The target is putative fibroblast growth factor 1 from zebrafish (Danio rerio).

Target sequence: MTEADIAVKSSPRDYKKLTRLYCMNGGFHLQILADGTVAGAADENTYSILRIKATSPGVVVIEGSETGLYLSMNEHGKLYASSLVTDESYFLEKMEENHYNTYQSQKYGENWYVGIKKNGKMKRGPRTHIGQKAIFFLPRQVEQEED

Starting nanobody, numbered sequentially along the chain: EVQLVESGGGLVQPGGSLRLSCAASGRTISTFEMAWYRQAPGKGRELVAGIYTDGRTFYADSVKGRFTISRDNAKNTLYLQMNSLRPEDTAVYYCVAGKAVGGSGSSSGPRAPVYWGQGTLVTVSS

The predicted pose of the binder on its target:
Amino acid sequence: MTEADIAVKSSPRDYKKLTRLYCMNGGFHLQILADGTVAGAADENTYSILRIKATSPGVVVIEGSETGLYLSMNEHGKLYASSLVTDESYFLEKMEENHYNTYQSQKYGENWYVGIKKNGKMKRGPRTHIGQKAIFFLPRQVEQEED
Amino acid sequence: EVQLVESGGGLVQPGGSLRLSCAASGRTISTFEMAWYRQAPGKGRELVAGIYTDGRTFYADSVKGRFTISRDNAKNTLYLQMNSLRPEDTAVYYCVAGKAVGGSGSSSGPRAPVYWGQGTLVTVSS
Repeated sequence: MTEADIAVKSSPRDYKKLTRLYCMNGGFHLQILADGTVAGAADENTYSILRIKATSPGVVVIEGSETGLYLSMNEHGKLYASSLVTDESYFLEKMEENHYNTYQSQKYGENWYVGIKKNGKMKRGPRTHIGQKAIFFLPRQVEQEED
Repeated sequence: EVQLVESGGGLVQPGGSLRLSCAASGRTISTFEMAWYRQAPGKGRELVAGIYTDGRTFYADSVKGRFTISRDNAKNTLYLQMNSLRPEDTAVYYCVAGKAVGGSGSSSGPRAPVYWGQGTLVTVSS
């Protein structure tokens, strides 16, 4: 038992293995830095290695495996990281028709997506919409034997 | 370092109430995000309720309207008032302290510390 247990009441175990999220826009991977900064990584560093855990059908929490911090989105649509899962840490995960995933704030809802701009900085939730390449992520399994 | 000690668990009938306490020592809890997690037998831990450093609270859907989190900074103690208890609330309840980090662009550092108590058992049964 190597992880802080985020309760998975009734959900399937969608992502037992470590994963990177490759963004269609610009080729960045989502990363969560030690100081809580959320950004796109141009390389495959350890801060882009994530644990994505389903908490209920279609709802996930996203943890930076190196930092232990959970991706969160505040009431202004800014992505940040927290050492605890909060009600701002839940995201609706949906596989879209193009076979990429989108991640939408559960708390703030209605088209507030996780998105990476072409310069590698994160978009604010209110500035996102379904027509943007910035919000589409391809999960990429990380090959490792630790855990 | 922060030490967390939970108390107040016990056996209660469905519909009953309990108040859990989490006494903290070592550091003041006012600078931490605080939460209650629970773990039912044979299941993973789940978030129950939390309180941000600014006093905002949040709750799992399964407990909204029934549970109330609060803290007393003078006593360095976190509380969970649990009302209208149901058999599915049966679990070991853990007090947890952690920090939200606001990012300055630094890419290096150790993991943010998270402190856990040892847990207190709540059993809801007729």

All structures and binding effects described here are computed predictions, not measurements.

What does G109S do in the binder's CDR3 loop?

Prediction: It is tolerated, with no real change, and the starting design stays. Glycine only grazes target A34 and Y47, and serine only grazes A34, so this position appears to offer little direct contact.

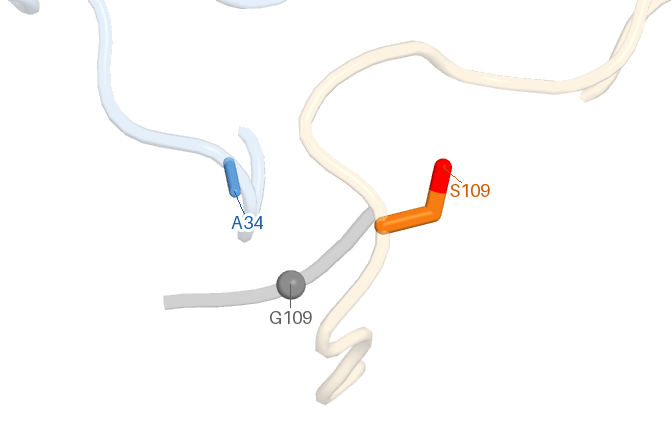
G109S near target A34, with the old side chain in gray, the new one in orange and the target in blue. Each close-up shows one of several predicted models, with close polar atoms joined by dashes; some don't hold up in repeat predictions, and the text doesn't count them.

What about F58Y in CDR2, with K99N and V101L in CDR3?

Prediction: The combination is advantageous and becomes the best design so far. Y58 still rests on target T86 and D87, and N99 keeps the backbone hydrogen bonds to target S83. L101 lies against target D35, G36 and L69 and retains a backbone bond to A81. Elsewhere, binder R56 gains a salt bridge to target E75. The mutated positions' contacts change too little to explain the gain.

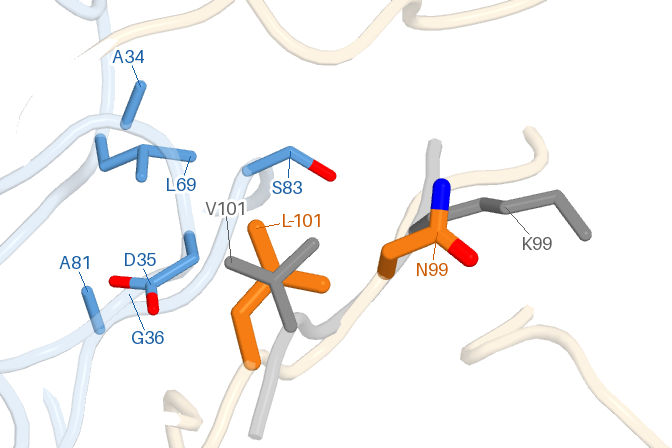
V101L and K99N with target D35, G36, L69, A81 and S83.

How does CDR1 respond to E33P?

Prediction: The mutation is severely damaging. Glutamate only brushes target L84, yet with proline the binder has no reliable placement. Proline restricts the backbone and removes its amide hydrogen, which may distort this part of the binder.

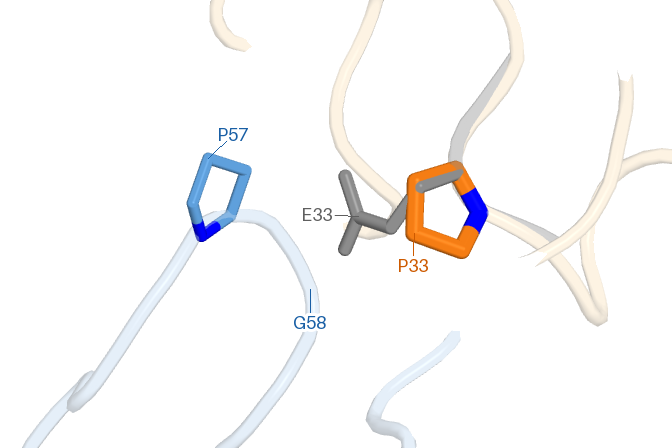
E33P near target P57 and G58, with the old binder overlaid on the new pose.

What happens with Y58N, G98I and A112N?

Prediction: This design is very damaging, and its pose is uncertain. It removes the ring that covers target T86 and D87, and enlarges two small residues, one near target S83 and L84, the other near T67 and L69. Lost packing and crowding are both plausible causes.

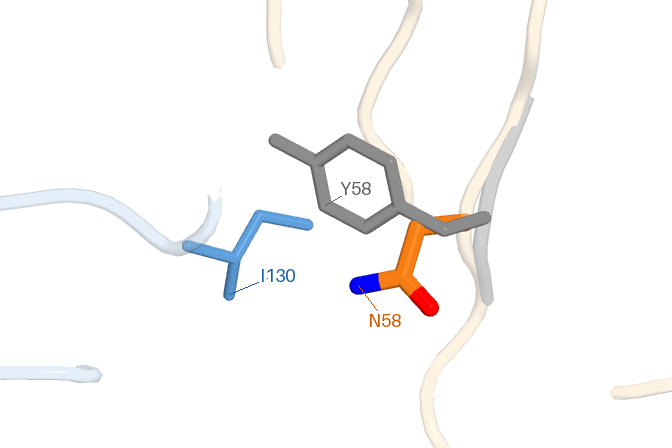
Y58N near target I130, with the old binder overlaid on the new pose.

And E33P together with S106F and S107G?

Prediction: Heavy damage follows, with no dependable complex. Beforehand, the serines bond through their backbones to target D35 and Y47. Since E33P is so harmful alone, the result says little about either serine.

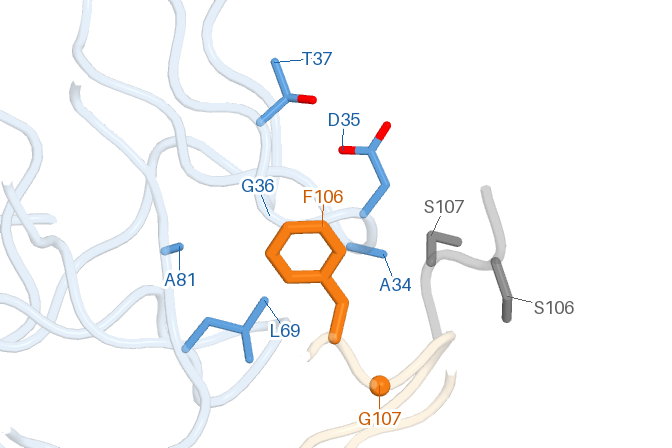
S106F and S107G near target D35, T37 and L69, with the old binder overlaid on the new pose.

How do G105Y, G109F and R111M fare in CDR3?

Prediction: They are strongly damaging, leaving the binding mode unresolved. In the best design so far, G105's backbone bonds to target D35 and T37, and R111 leans on target T67. Replacing two glycines with aromatics may prevent the loop from taking that shape.

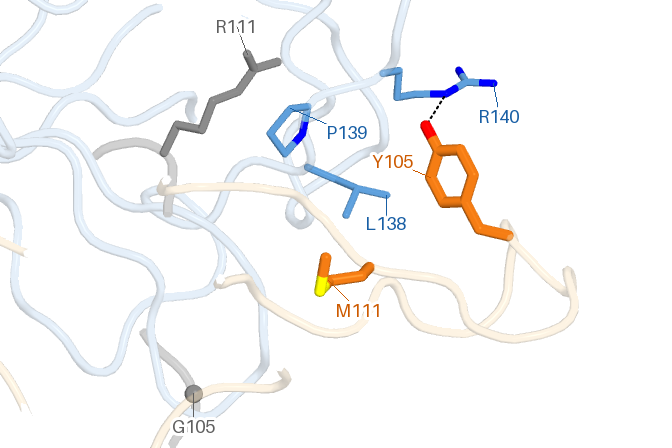
G105Y and R111M near target L138, P139 and R140, with the old binder overlaid on the new pose.

What comes of G103R, S107W and V114M?

Prediction: The set is highly damaging, and no clear pose emerges. The original residues meet the target at D35 (G103), L33 and Y47 (S107), and S83 and L84 (V114). Each replacement is larger, so crowding is one possible reason.

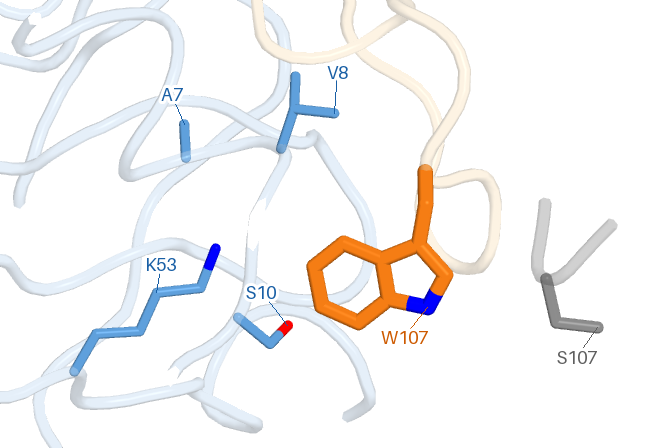
S107W near target A7, V8, S10 and K53, with the old binder overlaid on the new pose.

What if the mutations are Y52H, A100L and S108V?

Prediction: They are severely damaging, and the binder cannot be placed with confidence. Y52 hydrogen-bonds to target T86 and D87 and presses against T86 and E88, a reach the shorter histidine may lack. A100 sits on target Y80 and S108 hardly meets the target, but either mutation could share the blame.

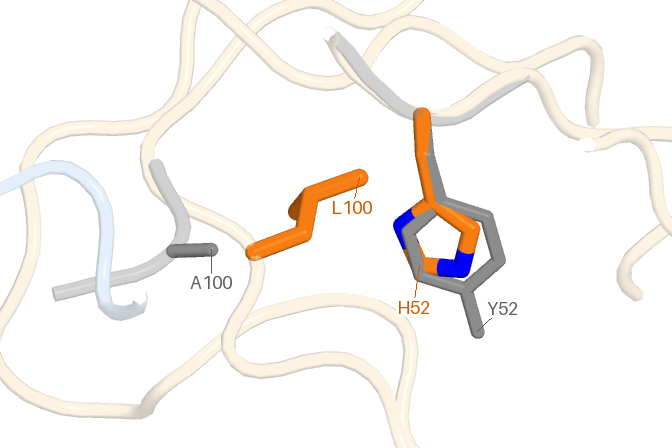
Y52H and A100L, with the old binder overlaid on the new pose and no target residue near enough to draw.

Where do E33Q, D54E and P113E lead?

Prediction: They are strongly advantageous, and all three are carried forward. The pose shifts, with Q33 hydrogen-bonding to target S82 and the backbone of E113 to target S83. Binder N99 adds a bond to S83, while V96 and A112 settle against target L84 and L69.

The gain comes even though E54 approaches the like-charged target E75 and binder residues 103 to 105 lose their bonds to target D35. Contact around target S82 to L84 may therefore matter more, although no single mutation can take the credit.

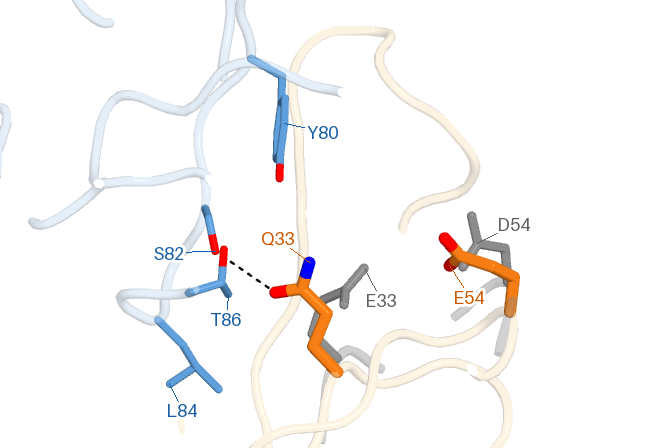
E33Q and D54E with target Y80, S82, L84 and T86.

What does A100Y do alone?

Prediction: It is damaging. Alanine fits against target Y80, whereas tyrosine finds no stable contact. The pose moves, and binder Q33 loses its bond to target S82. The ring is probably too bulky for this spot.

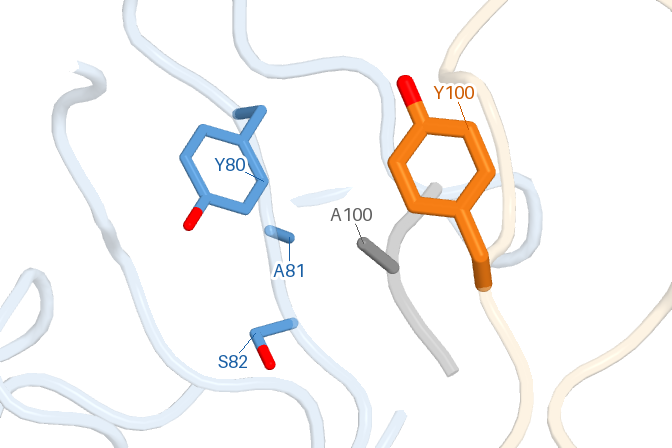
A100Y with target Y80, A81 and S82.

What if Q33E, Y58F and L101V restore three starting residues?

Prediction: The reversal is damaging. All three positions keep their target partners, so their own contacts do not explain it. Elsewhere, binder R56 and N99 lose hydrogen bonds to target Y108 and S83, respectively.

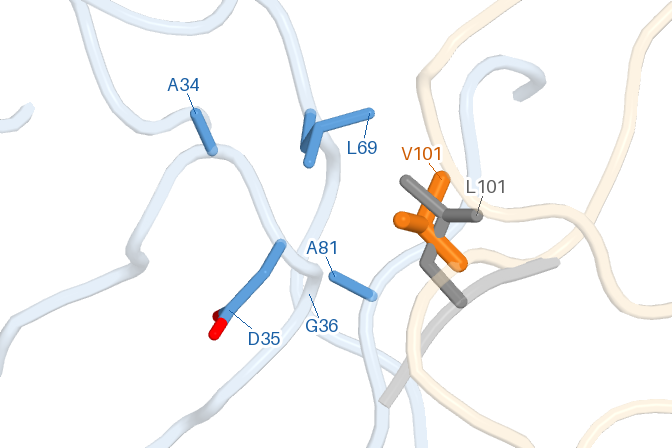
L101V with target D35, G36, L69 and A81.

How does the binder take R56W, G102K and S104V?

Prediction: The effect is very damaging, with no trustworthy pose. Tryptophan cannot replace R56's salt bridges to target E75 and E88. G102 skims a target surface that includes K78, where lysine could bring crowding and repulsion, while S104 only brushes target N74.

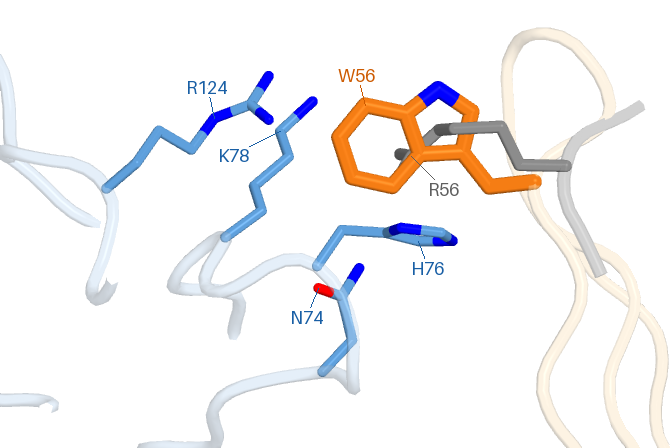
R56W near target N74, H76, K78 and R124, with the old binder overlaid on the new pose.

What follows from Y52T, N99E and E113I?

Prediction: This design is damaging. In a shifted pose, T52 loses tyrosine's hold on target T86, D87 and E88. E99 keeps only part of the bonding to target S83, and I113 keeps none. Either patch could account for the decline.

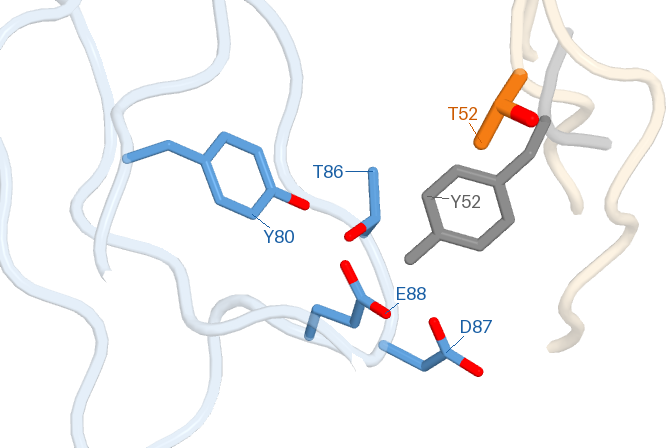
Y52T with target Y80, T86, D87 and E88.

How about Y52N, G103D and S104M?

Prediction: Together they are damaging. D103 gains a backbone bond to target K78 and contact with Y80, but neither N52 nor M104 engages the target steadily. The new contacts apparently fail to make up for the missing tyrosine.

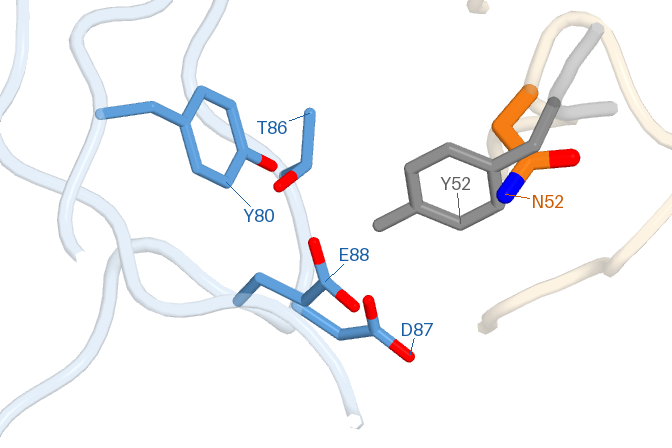
Y52N with target Y80, T86, D87 and E88.

What is the effect of R56K, Y58S and N99Q?

Prediction: It is strongly damaging. K56 keeps the salt bridge to target E75 but loses E88 and Y108. S58 touches target D87 but no longer T86, and Q99 holds target S83 through its backbone alone. Similar chemistry at 56 and 99 does not reproduce the contacts, suggesting that length and shape count too.

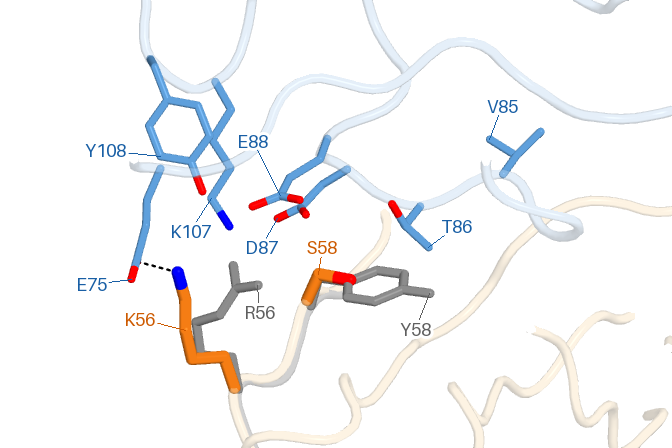
R56K and Y58S with target E75, T86, D87, E88 and Y108.

What do Q33R, Y52N and A100Q bring?

Prediction: The trio is highly damaging. R33 trades the bond to target S82 for contacts with Y80 and T86, and Q100 still lies on target Y80. N52 again has no steady partner, and binder R56 loses target E88 and Y108. A loosened CDR2 is a plausible cause.

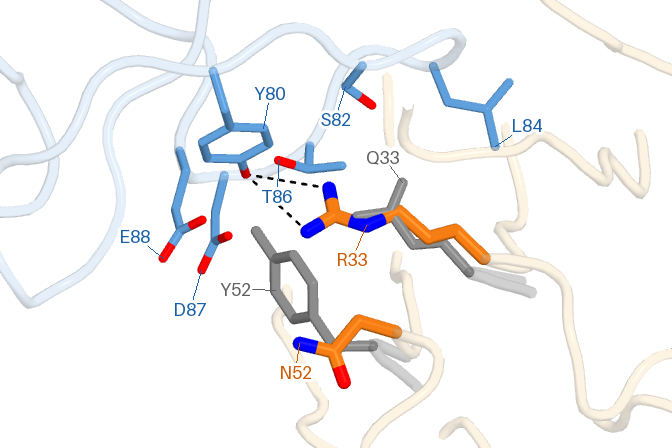
Q33R and Y52N with target Y80, S82, T86, D87 and E88.

How does Q33L fare by itself?

Prediction: It is slightly advantageous and joins the best design so far. Leucine gives up the hydrogen bond to target S82 and nestles against L84 and T86. Their nonpolar groups seem to suit it a little better than that bond suits glutamine.

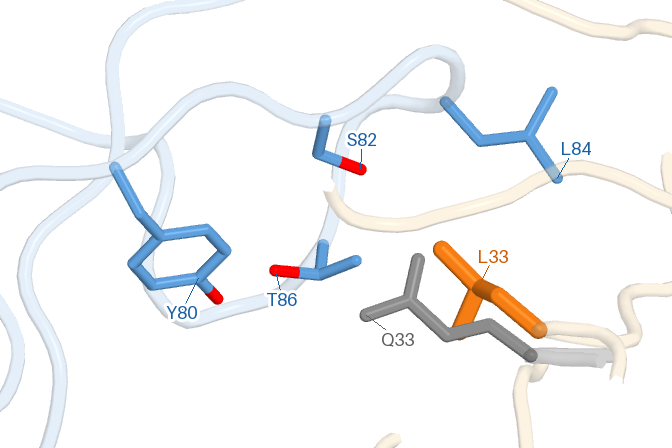
Q33L with target Y80, S82, L84 and T86.

What happens with Y58R, L101R and V114T?

Prediction: They are severely damaging, and no convincing complex forms. The old side chains cover target T86 and D87 (Y58), D35, G36 and L69 (L101), and S83 and L84 (V114). Despite the nearby aspartates, charged or polar replacements may be poor substitutes for that packing.

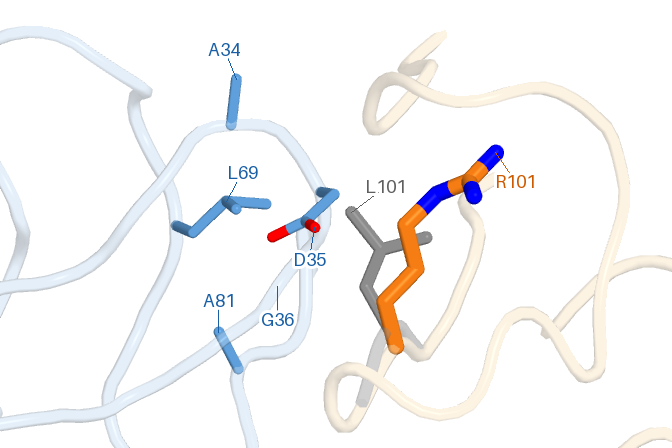
L101R with target D35, G36, L69 and A81.

And Y52N combined with G105D and S106K?

Prediction: This combination is very damaging. The pose shifts, and none of the new residues holds a steady contact. G105 and S106 only graze target T37 and D35 beforehand, so the clearest loss is Y52's grip on target T86 to E88, though CDR3's shape may suffer too.

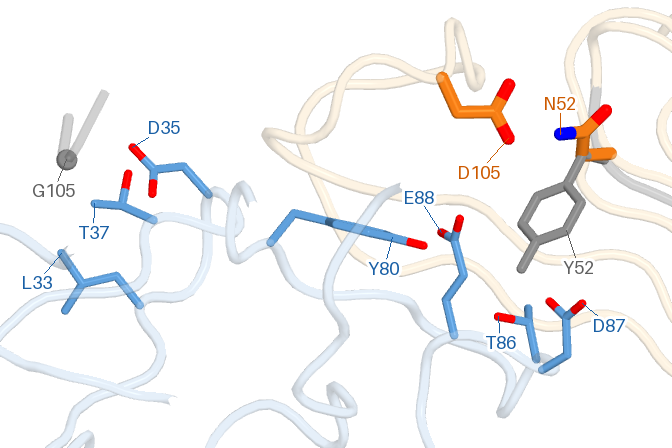
Y52N and G105D with target D35, T37, T86, D87 and E88.

The best design overall carries E33L, D54E, F58Y, K99N, V101L and P113E, a set predicted to be strongly advantageous over the start, with a confidently modelled interface.

Final sequence: EVQLVESGGGLVQPGGSLRLSCAASGRTISTFLMAWYRQAPGKGRELVAGIYTEGRTYYADSVKGRFTISRDNAKNTLYLQMNSLRPEDTAVYYCVAGNALGGSGSSSGPRAEVYWGQGTLVTVSS

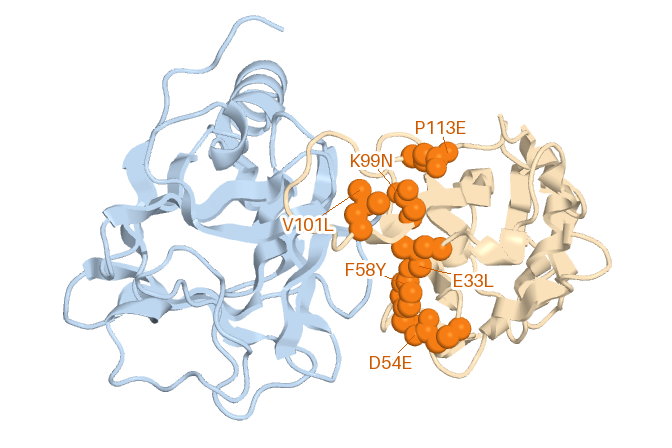
The final complex, with the target in pale blue, the binder in pale orange and side chains that differ from the start as orange spheres.

The predictions favor a binder that covers the target from Y80 to E88. In CDR2, that means tyrosine at 52 to bond and pack along target T86 to E88, arginine at 56 to pair with target E88, and an aromatic ring at 58 over target T86 and D87. Every design that replaces Y52 or R56, or removes that ring, does worse, though always alongside other mutations. At binder position 33, leucine against target L84 and T86 has a small edge over glutamine.

In CDR3, the favored arrangement surrounds target S83 with hydrogen bonds from N99 and the backbone of E113. Nonpolar side chains do the packing: V96 and V114 on target L84, L101 and A112 on target L69, and the small A100 on target Y80.

The clearest things to avoid are proline at binder position 33 and tyrosine at 100, each predicted to be damaging alone. With less certainty, the predictions also discourage bulky or charged replacements for CDR3's glycines, and trading the packing residues at 58 and 101 for arginine.